The starting design was an antibody Fv modelled against a largely β-stranded surface of an ACT domain-containing protein from Pseudonocardiaceae. Every structure and binding outcome described here was computed rather than measured.

Target sequence: MSITAFQVPAPRSSMLVRRRIATYFVGGVEQIPGLLEALGCLVHDLSVDVRDGVRESTMTCAVLIDAAEVEPLLNRLRDLTSVVSAELV

Starting design: VH: EVQLEQSGAELMKPGASVKISCKATGYISEFNFIEWIKQRPGHSLEWIGEIKIDKGKTYYNEKVKGKVTFTADASSNTAYMQLSSLTSEDSAVYYCARGDIFNSYWGQGTTLTVSS VL: DIELTQSPATLSVTPGDSVSLSCRASQSIRTDLHWYQQKSHESPRLLIKYTSESVSGIPSRFSGSGSGTDFTLSINSVETEDFGVYFCQQEDSLPFTFGGGTKLDIK

In silico complex, binder last:
């Protein structure tokens, strides 16, 4: 039995990190409000390349967020119907 | 293209307060932050913190707690940094900067000299 | 706070030499490391972002590599205009921090 495995210190849940995320989505400008809602108010910077019916559009953003919330944020983006993928870049 | 113009050099007495401005011209997204950086002579760069001009959201380096206050005027796209209770340790060049996903823009710097 | 340790502190080279500057982080910062050049009496200028991504207007002789805790800025065929101080900066987590700098002296 390893006692150190049961006593691992709690992760730092309040550490703010800056993460750059690329979100690839189908559609045009009508999709932007839903993407912004999933990102919430923690957007640090944003750039959008809309391809409107030709190919996938790209939203590249930087977010300042609690480290523990990074993966939940990616999953929220991935759960949107229009989103093909969302990745740390 | 973004340009950041800072207020001019300041010569101050210990114990005084000073307010340094940083005016942004060109495109500024509501999502962008203005960063503040300190550089003492012969020292490296020190991140002071950042502010969002539109919303006033701020983050401070804990080392400057109580020394520095950020404010902003969204109508003029100007960020401000106030330093209080000045000491000789506050003598430095202070930069404002704006990063985005693709580039970084720096003001020209504001030299603050605190002398007794 | 994440400490960034740069080495060497000073490097003297002949124009045309190739050099490498080191930046080591006290903990993993993934690839969120940026390189700046600062010439005397000037604001810092971004050279390389996110370890290895190019910046518009920066000569191709500047390149970066690394990940985690060990990072390198490389300058192929140094030119006389390259003298100055080079800083690394991490933006992985707050507070953002800078290295102490490497001074590049051109002979």
């Amino acid at each position: 039995m390893s006692i150190t495995a049961f006593q691992v210190p709690a992760p730092r849940s309040s550490m703010l990190v800056r993460r750059r995320i690329a979100t690839y989505f189908v559609g045009g400008v009508e999709q932007i409000p839903g993407l912004l809602e999933a990102l919430g108010c923690l957007v640090h910077d944003l750039s959008v390349d809309v391809r409107d019916g030709v190919r996938e559009s790209t939203m590249t953003c930087a977010v300042l967020i609690d480290a523990a919330e990074v993966e939940p944020l990616l999953n929220r983006l991935r759960d949107l119907t229009s989103v093909v993928s969302a990745e740390l870049v | 293209e973004v340009q950041l113009e800072q207020s001019g050099a300041e010569l101050m007495k210990p114990g005084a307060s000073v307010k340094i401005s940083c005016k942004a011209t060109g495109y500024i997204s509501e999502f962008n932050f203005i960063e503040w950086i300190k550089q003492r002579p012969g020292h490296s760069l020190e991140w002071i913190g950042e502010i969002k001009i539109d919303k006033g959201k701020t983050y401070y380096n804990e080392k400057v707690k109580g020394k520095v206050t950020f404010t902003a005027d969204a109508s003029s796209n100007t960020a401000y940094m106030q330093l209080s209770s000045l000491t000789s340790e506050d003598s430095a060049v202070y930069y404002c900067a704006r990063g985005d996903i693709f580039n970084s823009y720096w003001g020209q710097g504001t030299t603050l000299t605190v002398s007794s | 706070d994440i400490e960034l340790t740069q080495s060497p502190a000073t490097l003297s080279v002949t124009p045309g030499d190739s050099v490498s500057l080191s930046c080591r982080a006290s903990q993993s910062i993934r690839t969120d490391l940026h390189w700046y050049q600062q010439k005397s009496h000037e604001s810092p200028r971004l050279l390389i972002k996110y370890t290895s991504e190019s910046v518009s207007g920066i000569p191709s002789r500047f390149s970066g590599s690394g990940s985690g805790t060990d990072f390198t800025l490389s300058i192929n065929s140094v030119e006389t205009e390259d003298f100055g101080v080079y800083f690394c900066q991490q933006e992985d987590s707050l507070p953002f921090t800078f290295g102490g700098g490497t001074k590049l002296d051109i002979k």

With residues numbered sequentially along each chain, the heavy chain lay mainly over target Val43 to Ser47 and the light chain over target Met15 to Arg20. Light-chain Asp92, Glu91 and Glu53 formed salt bridges with target Arg19, Arg18 and Arg20, respectively.

The first variant changed heavy-chain glutamate 30 to arginine, lysine 52 to asparagine and glycine 99 to methionine. Glu30 had no steady contact, while Lys52 and Gly99 grazed target Val43 and Asp45, respectively. The variant was predicted to bind more loosely and was set aside. It had no reliable pose, and the sparse original contacts did not explain the loss.

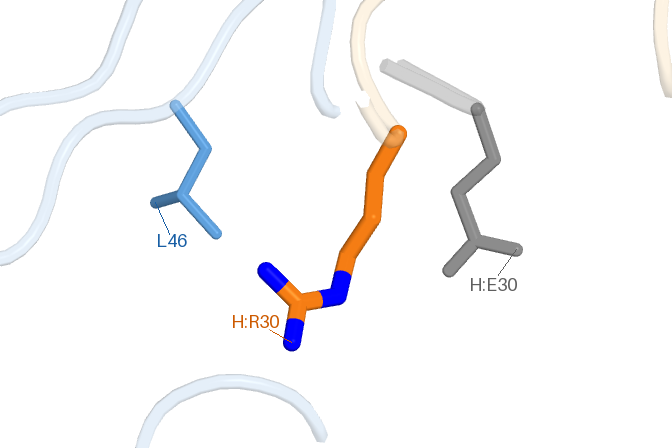
Heavy-chain glutamate 30 to arginine near target Leu46, overlaid on the earlier pose, with the old side chain gray, the new one orange and target residues blue. Here and below, any dashes link polar atoms that lie close in one sampled model; the description keeps to bonds found in a majority of the models.

In the light chain, tyrosine 50 was changed to proline, leucine 94 to phenylalanine and phenylalanine 96 to histidine. Tyr50 had hydrogen-bonded to target Arg18 and rested on Arg20, Leu94 had packed against target Leu16 and Leu64, and Phe96 against target Arg18. Predicted engagement faded, and the variant was dropped. Its placement was uncertain, but proline may have distorted CDR-L2, or the new rings may have fitted poorly.

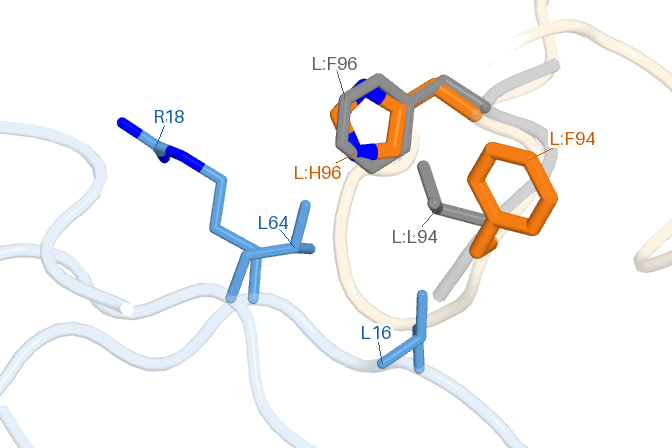
Light-chain leucine 94 to phenylalanine and phenylalanine 96 to histidine, overlaid on the earlier pose by target Leu16, Arg18 and Leu64.

Another variant combined heavy-chain lysine 52 to arginine and phenylalanine 102 to leucine with light-chain aspartate 92 to glycine. Lys52 had brushed target Val43 and Phe102 had lain on target Ser47, while Asp92 had supplemented its salt bridge with backbone hydrogen bonds to target Arg18 and Arg19. Binding was predicted to be impaired, so the starting design remained. No dependable pose emerged; glycine's flexibility might have loosened the backbone pairing, though its effect was not isolated.

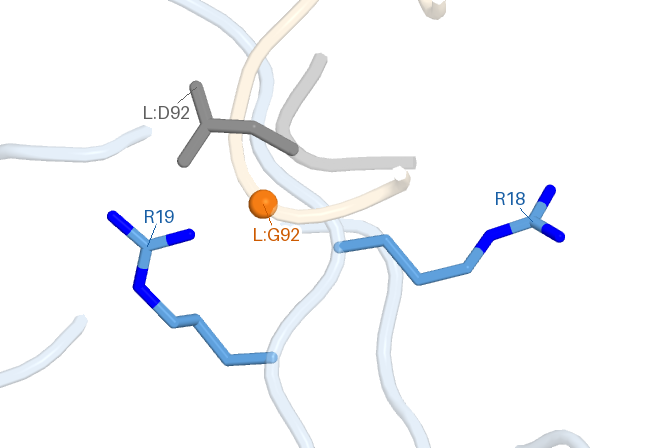
Light-chain aspartate 92 to glycine beside target Arg18 and Arg19.

Heavy-chain lysine 52 to tyrosine was then paired with light-chain aspartate 92 to asparagine, altering the same faint contact with target Val43 and the same bonds to target Arg18 and Arg19. Predicted affinity increased, and this became the best design so far. Tyr52 packed on target Leu42, while Asn92 kept the backbone bonds without the salt bridge. Hydrogen bonds from heavy-chain Glu50 to target His44 and from heavy-chain Ile101 to target Asp45 also disappeared. Aromatic packing may have outweighed these losses, although neither substitution could be credited alone.

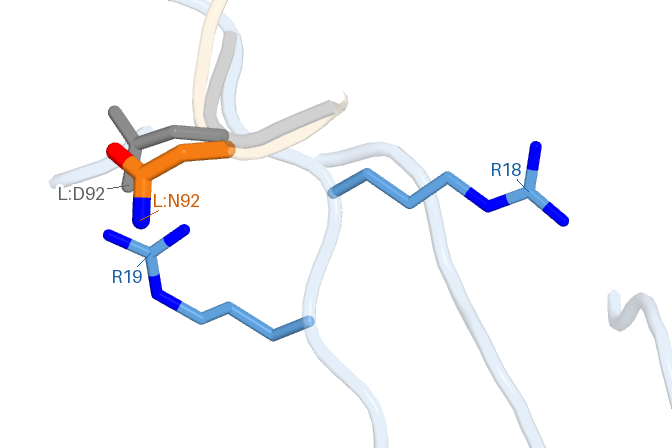
Light-chain aspartate 92 to asparagine beside target Arg18 and Arg19.

In that design, light-chain Asp32 formed a salt bridge with target Arg19. Changing aspartate 32 to glutamate gave a variant predicted to bind less tightly, and it was not retained. No pose could be trusted. Since the charge was unchanged, the extra methylene probably misplaced the carboxylate or crowded its surroundings.

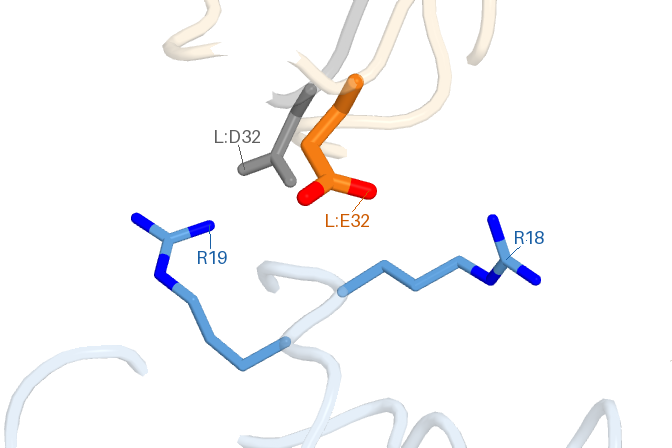
Light-chain aspartate 32 to glutamate near target Arg18 and Arg19.

Light-chain tyrosine 50 to aspartate, glutamate 91 to glutamine and leucine 94 to methionine came next. The old residues had, respectively, packed on target Arg20, formed a salt bridge with target Arg18 and lain against target Leu16 and Leu64. Modelled engagement fell sharply, and the variant was discarded. Its pose was unresolved, but removing an aromatic surface and a complementary charge together plausibly weakened the hold on the arginines.

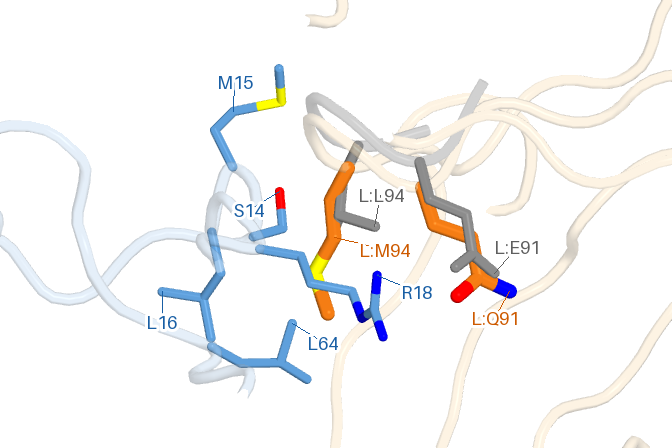
Light-chain leucine 94 to methionine and glutamate 91 to glutamine near target Met15, Leu16, Arg18 and Leu64.

A further light-chain variant changed glutamate 53, the salt-bridge partner of target Arg20, to threonine, and leucine 94, the neighbour of target Leu16 and Leu64, to aspartate. A large impairment was predicted, and neither substitution was kept. Without a credible pose the cause remained uncertain, though threonine cannot form a salt bridge and a carboxylate is costly to bury between leucines.

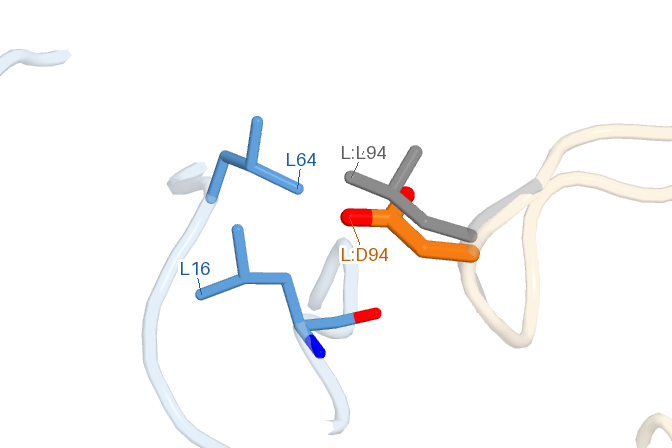
Light-chain leucine 94 to aspartate, overlaid on the earlier pose by target Leu16 and Leu64.

Light-chain aspartate 32 to glutamate recurred alongside tyrosine 50 to phenylalanine, at the positions contacting target Arg19 and Arg20, respectively. Predicted affinity decreased greatly, and the variant was rejected. Again no arrangement was reliable. The loss exceeded that with Glu32 alone, suggesting that the hydroxyl of Tyr50 mattered as well as its ring.

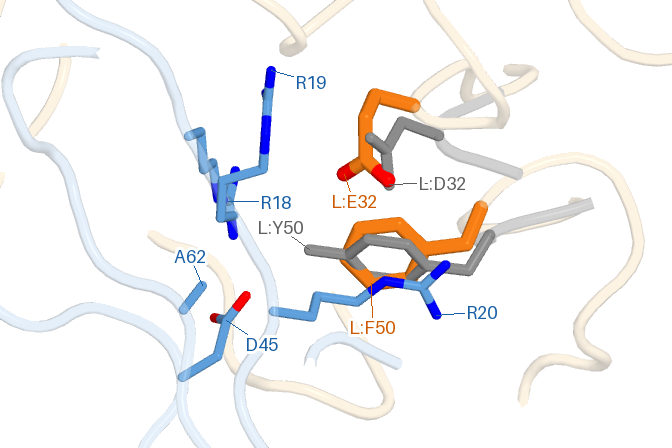
Light-chain aspartate 32 to glutamate and tyrosine 50 to phenylalanine near target Arg18, Arg19 and Arg20.

Light-chain serine 93, which rested on target Met15, was changed to methionine. The variant was predicted to bind more tightly and became the best design so far. Met93 touched target Val17 as well as Met15. Its long, flexible, nonpolar side chain probably covered this hydrophobic patch more fully than a small, polar serine could.

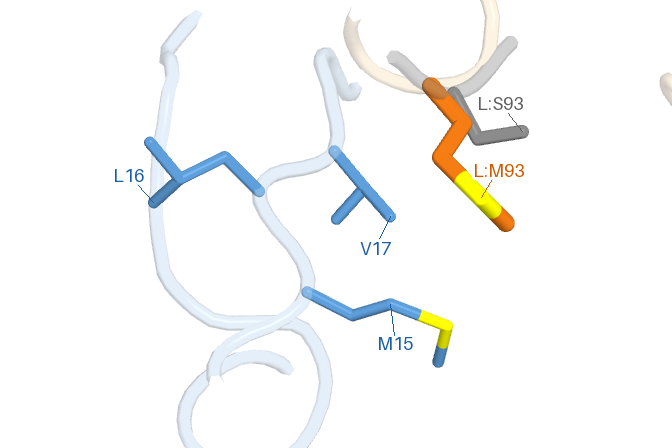
Light-chain serine 93 to methionine beside target Met15, Leu16 and Val17.

Heavy-chain glycine 99 to methionine and isoleucine 101 to leucine were combined with light-chain glutamate 91 to aspartate. Gly99 had skimmed target Asp45, Ile101 had packed on target Asp45 and Ser47, and Glu91 had paired with target Arg18. Predicted engagement intensified greatly, and all three were carried forward. Leu101 lay across target Arg20, Asp45, Leu46, Thr60, Cys61 and Ala62, with a backbone hydrogen bond to Asp45. Met99 made a backbone hydrogen bond to target Arg18, which Asp91 packed against while preserving the salt bridge.

The gain came despite a lost salt bridge between heavy-chain Glu35 and target Arg18, and the approach of heavy-chain Asp100 and light-chain Lys49 to like charges on the target. Leucine, which branches farther from the backbone than isoleucine, may have seated CDR-H3 better on the sheet, but the contributions were not separated. Met99 had also appeared in the first variant, so its value may have depended on context.

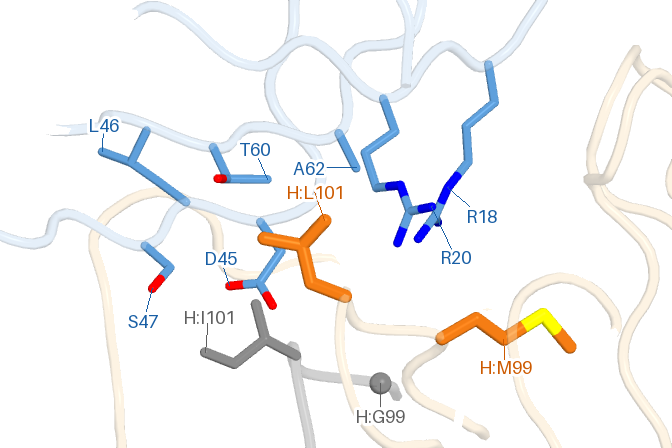
Heavy-chain isoleucine 101 to leucine and glycine 99 to methionine among target Arg18, Arg20, Asp45, Leu46, Thr60 and Ala62.

Heavy-chain leucine 101, with its broad contact on the sheet, was next changed to threonine, and light-chain asparagine 92, backbone-bonded to target Arg18 and Arg19, to serine. The predicted consequence was impaired binding, and the variant was left behind. Thr101 added a hydrogen bond to target Asp45 and Ser92 added one to target Arg19, but packing on target Leu46, Thr60, Cys61 and Ala62 vanished. The new polar bonds apparently did not repay the lost burial.

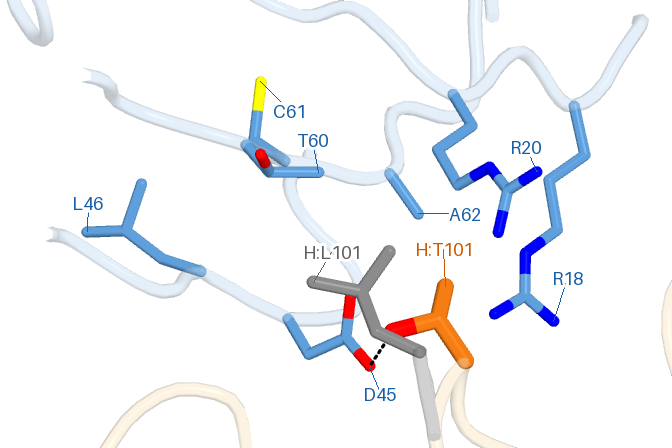
Heavy-chain leucine 101 to threonine near target Arg20, Asp45, Leu46 and Ala62.

Heavy-chain leucine 101 to valine altered the same packing, and was joined by light-chain aspartate 91 to glutamate opposite target Arg18. Computed affinity decreased markedly, and both substitutions were dropped. Val101 touched only target Asp45 and Ser47, as isoleucine had. Glu91 retained the salt bridge, but heavy-chain Met99 lost its bond to target Arg18. A short, β-branched residue probably could not reach across the sheet, although the longer acid may also have contributed.

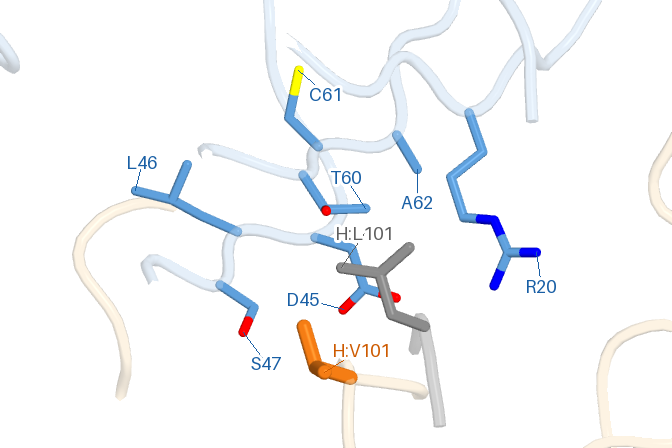
Heavy-chain leucine 101 to valine near target Asp45, Ser47, Thr60 and Ala62.

Heavy-chain glutamate 50, which by this stage again hydrogen-bonded to target His44 and packed against it, was changed to tyrosine. The variant was predicted to bind far more loosely and was not adopted. No convincing complex was obtained. The bulky ring probably crowded the histidine while removing a well-placed hydrogen-bond acceptor.

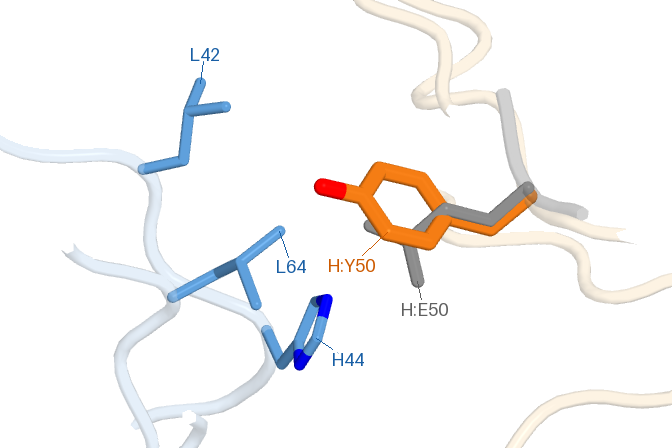
Heavy-chain glutamate 50 to tyrosine, overlaid on the earlier pose by target Leu42, His44 and Leu64.

Heavy-chain leucine 101 to tyrosine was tested with light-chain tyrosine 50 to glutamate; both old residues had touched target Arg20, and the leucine also the neighbouring strands. Predicted engagement faded substantially, and the variant was discarded. Tyr101 hydrogen-bonded to target Arg20 and light-chain Glu50 formed a salt bridge with it. However, the packing on target Leu46 and Thr60 to Ala62 was lost, as was the bond from heavy-chain Met99 to target Arg18. The ring may have been too large for the space leucine had filled.

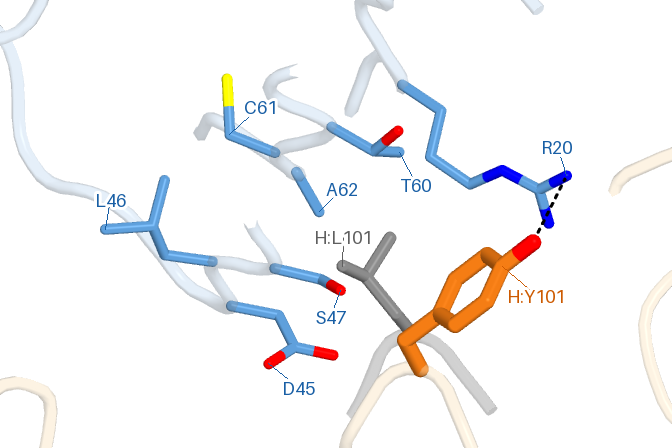
Heavy-chain leucine 101 to tyrosine near target Arg20, Asp45, Leu46 and Ala62.

Heavy-chain phenylalanine 31, lying on target Val43 and Leu46, was changed to tryptophan. No net effect on binding was predicted, and phenylalanine was retained. Trp31 additionally reached target Asp45, but heavy-chain Tyr52 lost its packing and hydrogen bond with target His44. The two effects may have cancelled.

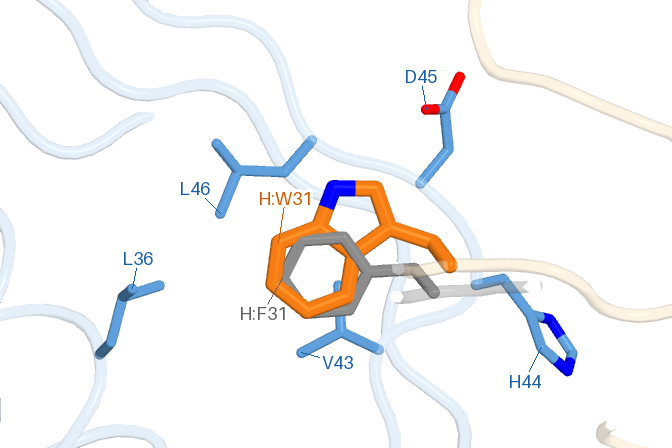
Heavy-chain phenylalanine 31 to tryptophan near target Val43, His44, Asp45 and Leu46.

Light-chain isoleucine 29, which had no persistent target contact, was changed to valine. Predicted affinity was essentially maintained, and the best design so far stood. Val29 likewise stayed clear of the target, so the missing methyl group presumably mattered little.

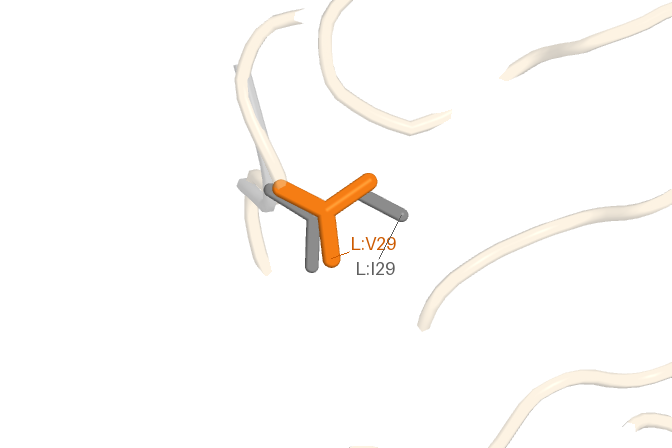
Light-chain isoleucine 29 to valine, with no target residue close enough to be drawn.

Light-chain tyrosine 50 to leucine and glutamate 53 to lysine altered the packing and the salt bridge at target Arg20. Much looser binding was predicted, and the variant was set aside. Leu50 still touched the arginine, but Lys53 made no steady contact. Target Arg20 instead paired with light-chain Asp32 and Asp91 and approached light-chain Lys49, while heavy-chain Phe102 left target Ser47. Charge reversal may have displaced the arginine, with the missing tyrosine adding to the disturbance.

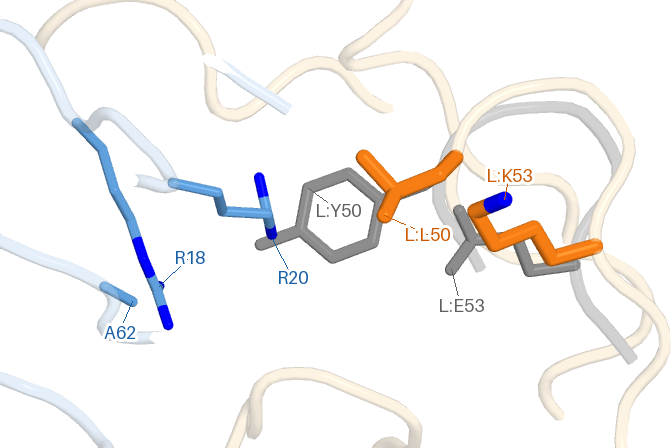
Light-chain tyrosine 50 to leucine and glutamate 53 to lysine near target Arg18, Arg20 and Ala62.

Heavy-chain aspartate 100 to serine was combined with light-chain arginine 30 to lysine. Asp100 had made a backbone hydrogen bond to target Arg18 and packed on target Asp45 despite their like charges; Arg30 had packed on target Leu88 near Arg19. Modelled engagement fell steeply, and neither substitution was kept. Ser100 only grazed its former partners, and Lys30 lost target Leu88 while remaining near Arg19. The lost contacts seemed to outweigh any relief from repulsion.

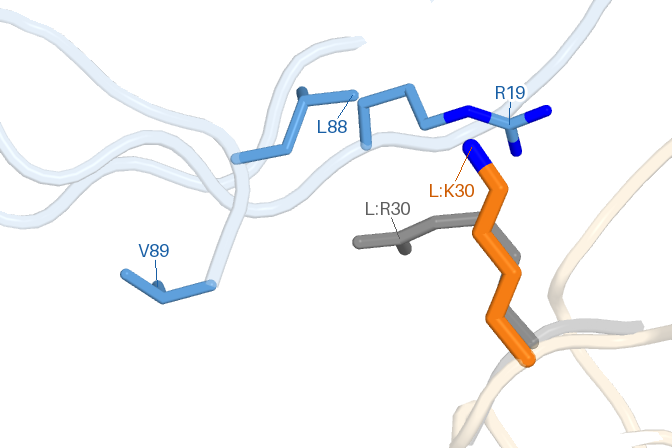
Light-chain arginine 30 to lysine near target Arg19, Leu88 and Val89.

The best design overall carried heavy-chain Tyr52, Met99 and Leu101 with light-chain Asp91, Asn92 and Met93. Its interface was modelled with confidence, and it was predicted to bind far better than the starting design.

Final design: VH: EVQLEQSGAELMKPGASVKISCKATGYISEFNFIEWIKQRPGHSLEWIGEIYIDKGKTYYNEKVKGKVTFTADASSNTAYMQLSSLTSEDSAVYYCARMDLFNSYWGQGTTLTVSS VL: DIELTQSPATLSVTPGDSVSLSCRASQSIRTDLHWYQQKSHESPRLLIKYTSESVSGIPSRFSGSGSGTDFTLSINSVETEDFGVYFCQQDNMLPFTFGGGTKLDIK

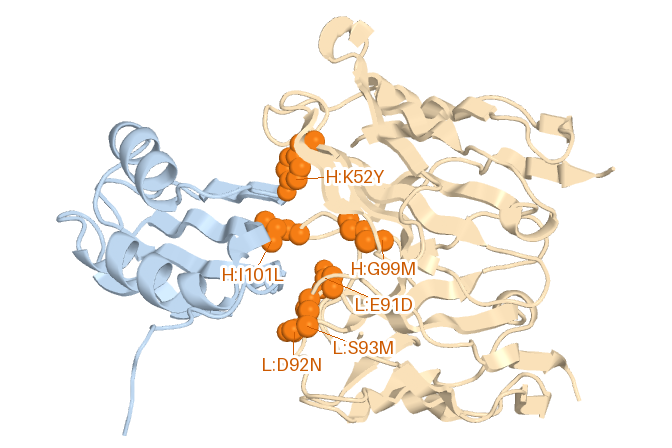
The final complex, with the target pale blue, the binder pale orange and side chains differing from the start as orange spheres.

Taken together, the predictions favored a binder that matched the target's arginines with precisely placed acids and covered the adjoining nonpolar surface. In the light chain, this meant Asp91 against target Arg18, Glu53 and Tyr50 against target Arg20, and the short acid at position 32. Light-chain Asn92 and Leu94 paired with the target backbone, while Met93 and Leu94 covered target Met15, Val17, Leu16 and Leu64. In the heavy chain, they favored Leu101 across the sheet, backbone bonds from Met99 and Asp100 to target Arg18, Glu50 at target His44, and aromatic residues at positions 31 and 52 around target Leu42 to Leu46.

The predictions disfavored lengthening light-chain Asp32 and introducing bulk at heavy-chain position 50. Less directly, since these came in combination, they argued against β-branched or aromatic residues at heavy-chain position 101 and against replacing light-chain Tyr50, Glu53 or Leu94. Extra hydrogen bonds or salt bridges, and the removal of like charges, did not improve predicted binding in the variants that gave up close packing to obtain them.